# Substitutions in a minibinder against a site-specific integrase

The starting design is a 76-residue helical minibinder, modelled lying against a mostly helical face of a site-specific integrase from Enterobacterales. Its third and fourth helices supply most of the interface.

Target sequence: KPPSPEALYLSGLSQTLRQYTTAYLEHLTATNHSPRTVEGYGERLRPFVTWCEERGLTQAAQVSLAVLEAYQRHLHGYRKADGKPLAQGGQLNRLTAIRMLFRWLL

Starting design: MPSLTREELYRRVRSRLSPEAAEAFDEYVEAADSPDSDLDELMRRMDRLGDVLTPEEARIVYALELVFAALYLLRR

Binder helix 3 runs from the target's Tyr41 to its Leu92 and Gln88, while helix 4 extends across the target's Leu95, Arg99 and Phe102. All structures and effects on binding here are computed, not measured. Each mutant is compared with the parent sequence, meaning the best design so far, and substitutions always refer to binder residues.

## 1. Asp40Leu and Leu66Trp

Asp40, in helix 3, hydrogen-bonds to target Thr37. Leu66, in helix 4, rests against target Leu68, Glu69, Gln72 and Leu95. Is this pair an upgrade?

Result: No, a large predicted downgrade. No reliable binding arrangement emerges. Leucine cannot make the hydrogen bond and tryptophan may be too bulky, so either could be responsible.

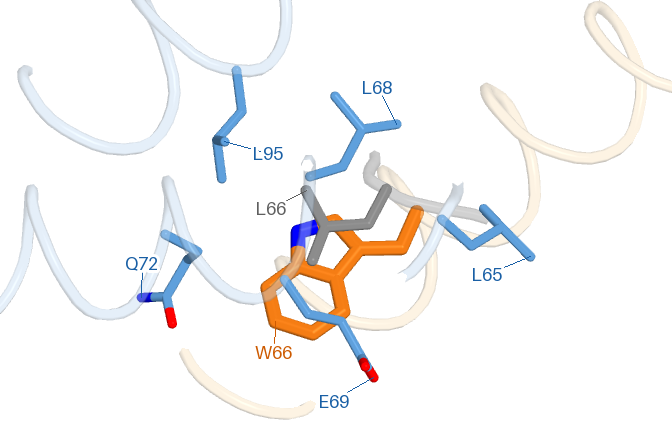
Leu66Trp near target Leu68, Glu69, Gln72 and Leu95, with the old side chain gray, the new one orange and target residues blue. Each close-up shows one of several predicted models, with close polar atoms joined by dashes; a bond that most other predictions lack is treated as absent in the text.

## 2. Met46Phe and Tyr62Ser

Met46, in helix 3, touches target Leu92, Asn93 and Thr96. Tyr62, in helix 4, covers target Gln72, Gln91, Leu92 and Leu95 and hydrogen-bonds to the Gln88 backbone. With budget only for improvements, does this mutant qualify?

Result: It doesn't; predicted binding drops sharply. Its placement is uncertain. Serine probably leaves a hydrophobic patch uncovered, and the rigid phenylalanine ring may crowd its neighbours.

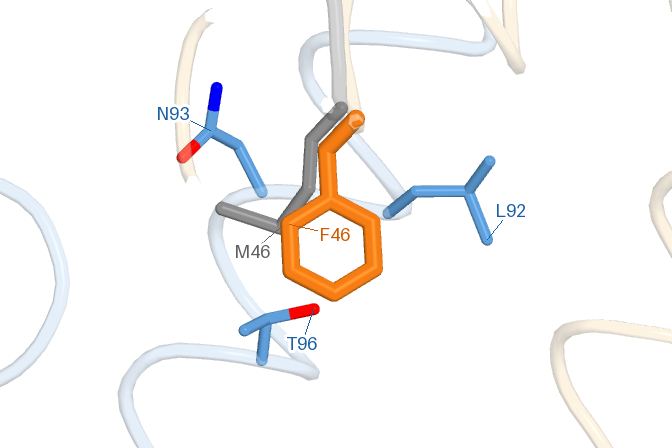
Met46Phe beside target Leu92, Asn93 and Thr96.

## 3. Tyr62Met and Glu65Gln

Tyr62 changes here with its helix 4 neighbour Glu65, which touches target Leu92 and Leu95, hydrogen-bonds to Thr96 and forms a salt bridge with Arg99. What's the verdict?

Result: Favourable: predicted binding improves, and this mutant becomes the parent sequence. Met62 keeps the tyrosine's packing partners without its hydrogen bond. Gln65 retains target Leu95 and hydrogen-bonds to Arg99. A neutral amide may be easier than a charge to bury beside leucine, though neither substitution is tested alone.

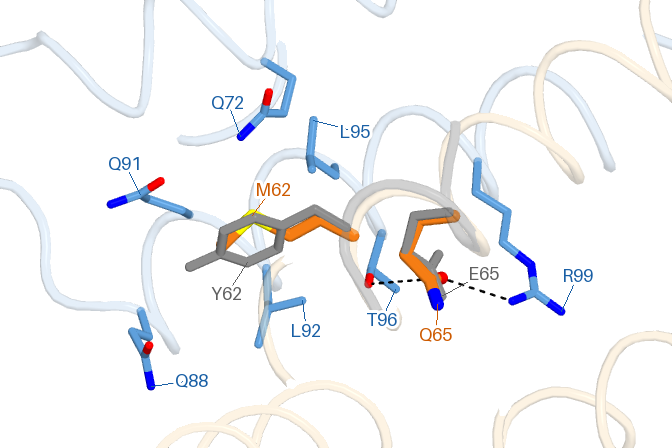
Tyr62Met and Glu65Gln among target Gln72, Leu92, Leu95, Thr96 and Arg99.

## 4. Ala32Gly, Asp33Glu and Leu42Val

In helix 2, Ala32 makes a backbone hydrogen bond to target Arg103, and Asp33 now only grazes Arg99. Leu42, in helix 3, leans on target Met100. How would you describe the impact?

Result: Strongly negative, by prediction. Gly32 keeps the backbone bond, while Glu33 and Val42 make only glancing contacts. Binder Tyr10 loses its bond to target Arg99. Glycine and valine both favour helices less than the residues they replace, which may loosen the binder.

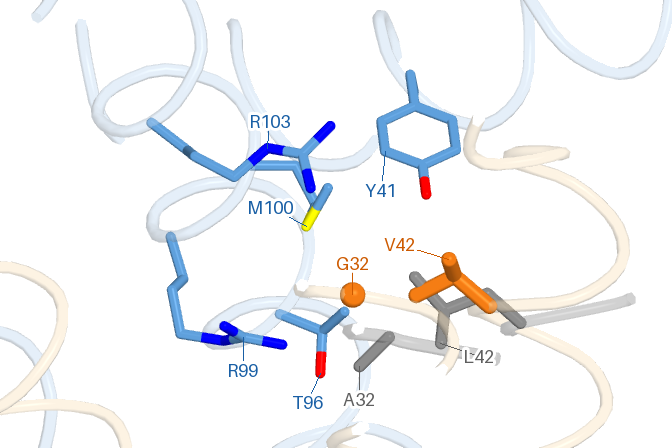
Ala32Gly and Leu42Val near target Tyr41, Thr96, Met100 and Arg103.

## 5. Ala32Leu, Gly50Ala and Leu73Val

Ala32 bonds to target Arg103, and Gly50, in helix 3, to Gln88, both through the backbone. Leu73, late in helix 4, meets target Val63, Phe102 and Leu106. Would you keep this mutant or drop it?

Result: Drop it; predicted binding suffers badly. Both backbone bonds disappear. Leu32 rests on target Arg99, Ala50 brushes Gly89, and Val73 hardly reaches Val63. Valine seems too short for this hydrophobic cluster, although the losses cannot be separated.

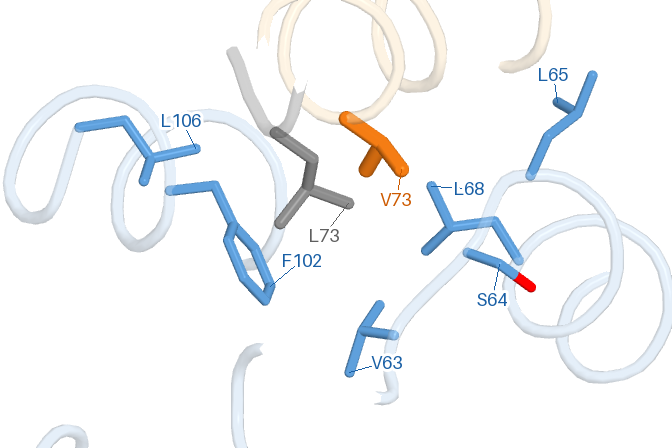
Leu73Val facing target Val63, Phe102 and Leu106.

## 6. Asp47Tyr and Arg76Val

Asp47, in helix 3, hydrogen-bonds to target Asn93, and the terminal Arg76 touches target Leu106. Do these substitutions make an upgrade?

Result: No, a steep downgrade in the model. Tyr47 lies against target Gly89 and Asn93 without the hydrogen bond, and Val76 meets target Tyr9. Binder Tyr10 and Gln65 both lose their bonds to target Arg99. The new packing apparently fails to repay the lost polar interactions.

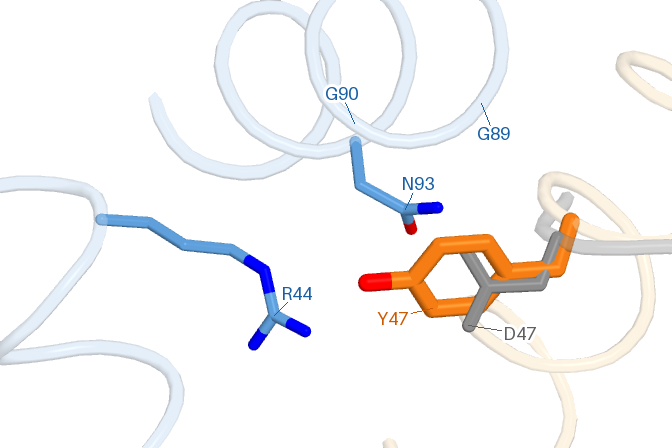
Asp47Tyr near target Gly89 and Asn93.

## 7. Leu42Ser and Phe68Met

Leu42 contacts target Met100, and Phe68, in helix 4, lies against target Arg99. If only improvements earn a place, does this pair qualify?

Result: It doesn't; predicted binding is essentially flat. Ser42 has no lasting contact, while Met68 still covers target Arg99. The leucine's contact looks dispensable, suggesting that its loss alone does not explain mutant 4.

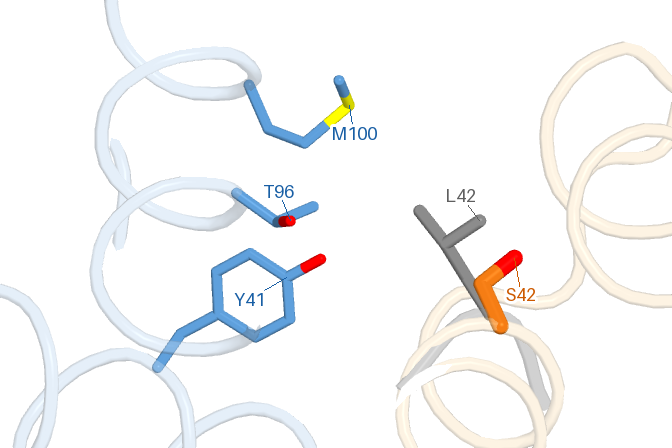
Leu42Ser near target Tyr41, Thr96 and Met100.

## 8. Met43Ala and Met46Ala

In helix 3, Met43 spreads across target Tyr41, Arg44, Asn93, Thr96 and Ala97, while Met46 touches Leu92 and Asn93. What's the verdict on two alanines?

Result: Favourable: modelled binding improves, and both carry into the parent sequence. Ala43 makes a backbone hydrogen bond to target Asn93, while Ala46 and binder Leu49 touch target Leu92. Small, helix-favouring residues may let helix 3 settle better despite the lost side-chain packing.

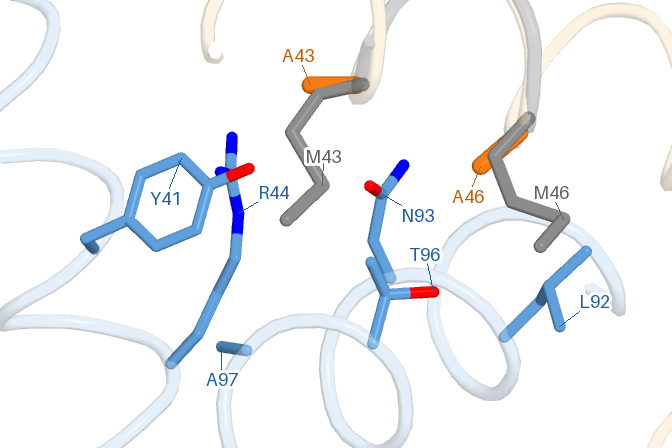
Met43Ala and Met46Ala opposite target Tyr41, Arg44, Leu92, Asn93 and Thr96.

## 9. Ala43Gly, Gly50Ala and Ala70Pro

Ala43 and Gly50 make backbone bonds to target Asn93 and Gln88, respectively. Ala70, in helix 4, touches target Leu65. What is the impact on binding?

Result: Negative, most likely. Ala50 keeps its bond, but Gly43 only skims target Asn93, and Pro70 has no stable partner. Proline may distort helix 4, consistent with binder Tyr72 losing target Phe102.

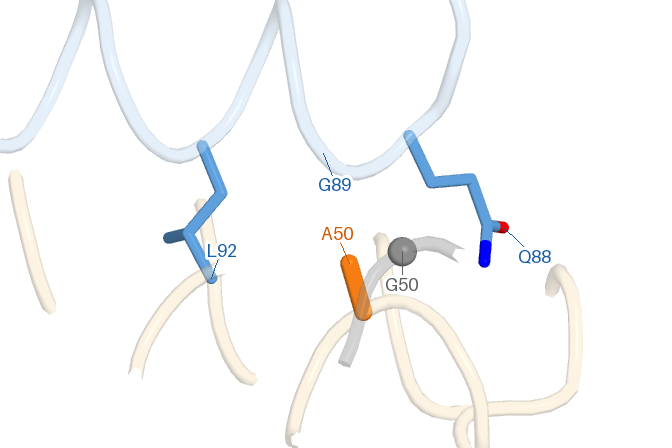
Gly50Ala beside target Gln88, Gly89 and Leu92.

## 10. Asp33Glu, Met62Tyr and Ala69Val

Asp33 now forms a salt bridge with target Arg99. Met62 contacts target Gln88, Gln91, Leu92 and Leu95, and Ala69, in helix 4, touches target Arg99. Keep or drop?

Result: Keep it; predicted binding improves, giving a new parent sequence. Glu33 preserves the salt bridge, and Tyr62 restores the hydrogen bond to the target's Gln88 backbone. Val69 reaches target Leu68, Ile98 and Phe102 as well as Arg99, plausibly filling a hydrophobic gap. The credit cannot be divided among them.

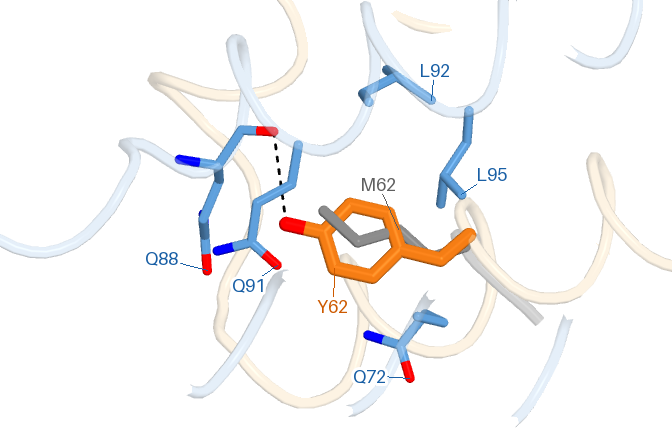
Met62Tyr among target Gln72, Gln88, Gln91, Leu92 and Leu95.

## 11. Tyr28Ser and Gly50Leu

Tyr28, in helix 2, touches target Leu92 and hydrogen-bonds to Thr96. Gly50 holds target Gln88 through its backbone. Is this mutant an upgrade?

Result: No, a major predicted downgrade, with no dependable model of the complex. Serine lacks tyrosine's reach, and leucine may obstruct the close approach that glycine allows.

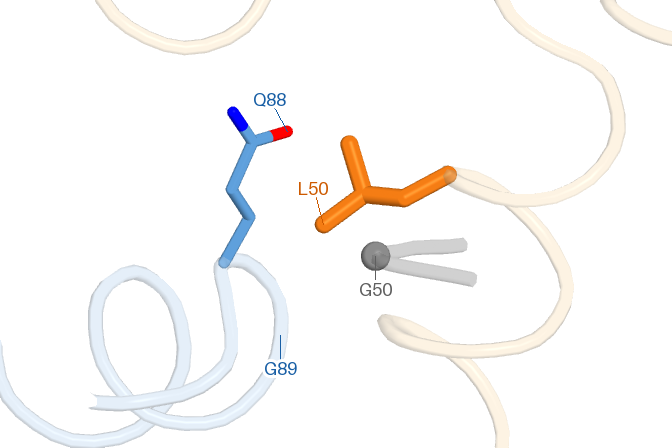
Gly50Leu beside target Gln88 and Gly89.

## 12. Glu33Gln, Leu39Glu and Ala46Arg

Glu33 pairs with target Arg99. Leu39, early in helix 3, nestles against target Leu28, His33 and Tyr41, and Ala46 touches target Leu92. On a budget reserved for gains, does this mutant qualify?

Result: It doesn't; computed binding falls steeply. The binder finds no convincing position. Removing a salt bridge, placing charge in a largely hydrophobic site and bringing arginine near an arginine-bearing surface could each contribute.

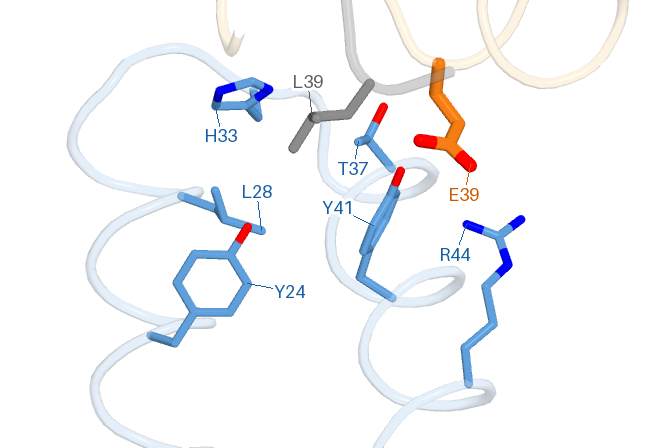
Leu39Glu, overlaid on the parent's pose, near target Leu28, His33 and Tyr41.

## 13. Leu39Met and Asp40Glu

Leu39 contacts target Leu28, His33 and Tyr41, with a backbone bond to the last. Asp40 hydrogen-bonds to target Thr37. What's the verdict here?

Result: Neutral. Predicted binding barely changes, and the parent sequence stays. Met39 trades target Leu28 for Met100, and Glu40 keeps the Thr37 bond. Preserving each side chain's character seems sufficient.

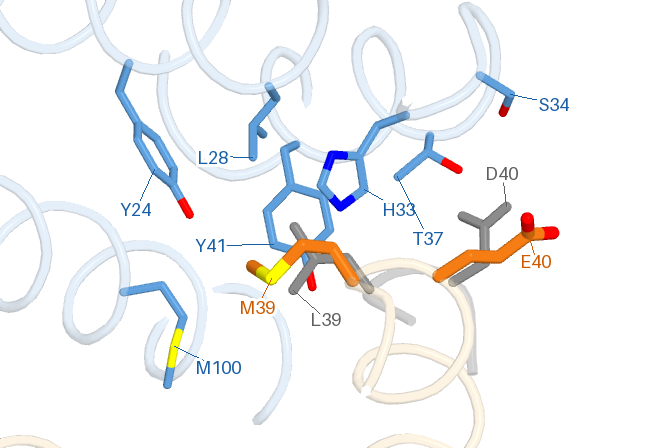
Leu39Met and Asp40Glu near target Leu28, His33, Thr37, Tyr41 and Met100.

## 14. Ala46Tyr and Gln65Phe

Ala46 touches target Leu92. Gln65 lies against target Leu92 and Leu95 and hydrogen-bonds to Arg99. What impact would two aromatic rings have?

Result: Very negative, most likely. The binder docks differently, with Tyr46 against target Ala61 and Gln62, and Phe65 just brushing Ala61. The original interface probably cannot accommodate one or both rings.

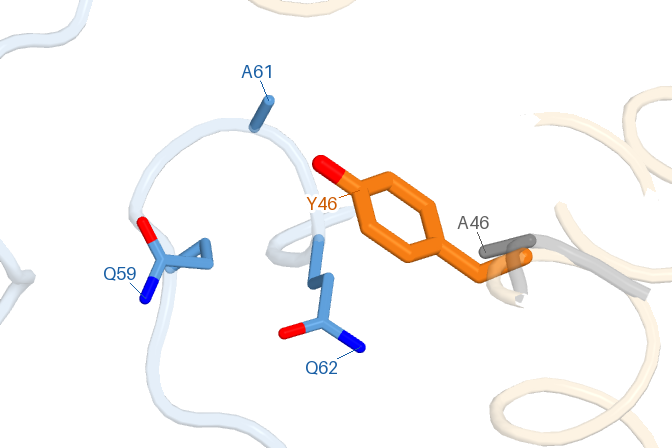
Ala46Tyr near target Gln59, Ala61 and Gln62, with the parent overlaid on the mutant's pose.

## 15. Val61Phe, Gln65Asp and Tyr72Glu

In helix 4, Val61 touches target Leu92, Gln65 meets Leu92, Leu95 and Arg99, and Tyr72 covers Arg99, Phe102, Arg103 and Leu106. Would you keep this mutant?

Result: Drop it; expected binding suffers heavily. Phe61 retains target Leu92. Asp65 gains a salt bridge with target Arg99 but leaves the leucines, and Glu72 scarcely reaches Arg99. Binder Val69 also loses target Ile98 and Phe102. Charge pairing appears a poor exchange for this hydrophobic packing.

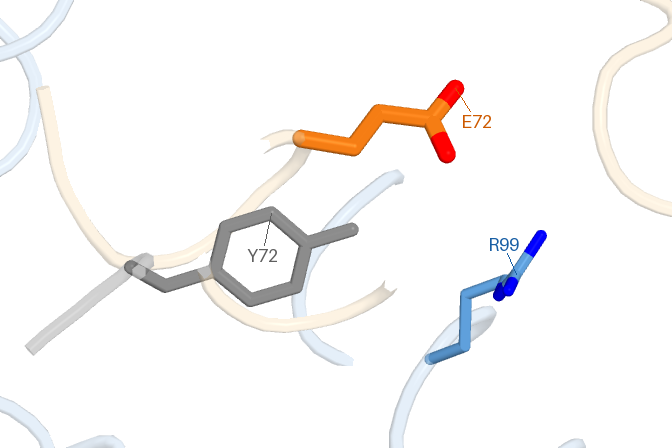
Tyr72Glu near target Arg99, with the parent overlaid on the mutant's pose.

## 16. Ala46Glu and Arg76Lys

Ala46 rests on target Leu92, and Arg76 now only grazes target Tyr9. Is this pair an upgrade?

Result: No, more of a predicted sidegrade. Glu46 hydrogen-bonds to target Asn93 and Thr96, while Lys76 brushes Leu10 and Ser11. Binder Tyr28 loses its packing on target Leu92 and Thr96, perhaps cancelling the gain. Position 46 therefore seems to tolerate some longer side chains.

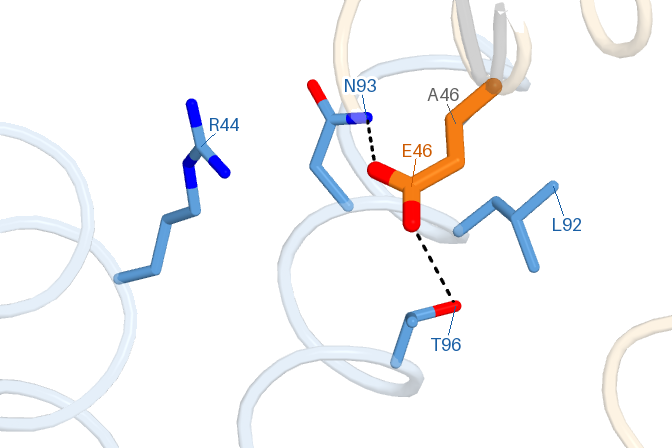
Ala46Glu beside target Leu92, Asn93 and Thr96.

## What the target wants

The best design is mutant 10, with a confidently modelled interface and predicted binding far better than the start. It carries Asp33Glu, Met43Ala, Met46Ala, Glu65Gln and Ala69Val.

Final design: MPSLTREELYRRVRSRLSPEAAEAFDEYVEAAESPDSDLDELARRADRLGDVLTPEEARIVYALQLVFVALYLLRR

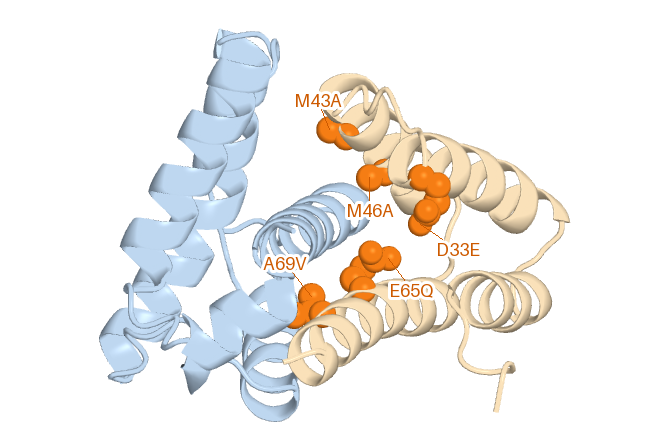
The final complex, with the target pale blue, the binder pale orange and side chains changed from the start as orange spheres.

Because substitutions came in groups, preferences at single positions remain inferences. The predictions favour hydrophobic coverage from helix 4: tyrosine or methionine at 62 over target Leu92 and Leu95, with Val69, Tyr72 and Leu73 around target Phe102. They favour neutral glutamine at 65 and an acid at 33, both facing target Arg99, and Tyr28 beside target Thr96.

Along helix 3, they favour leucine or methionine at 39, an acid at 40 for target Thr37, Asp47 for target Asn93, alanines at 43 and 46, and glycine at 50. The changes to avoid, on these predictions, are aromatic rings or arginine at 46, charge at 39, proline within helix 4, and smaller residues at 72 or 73.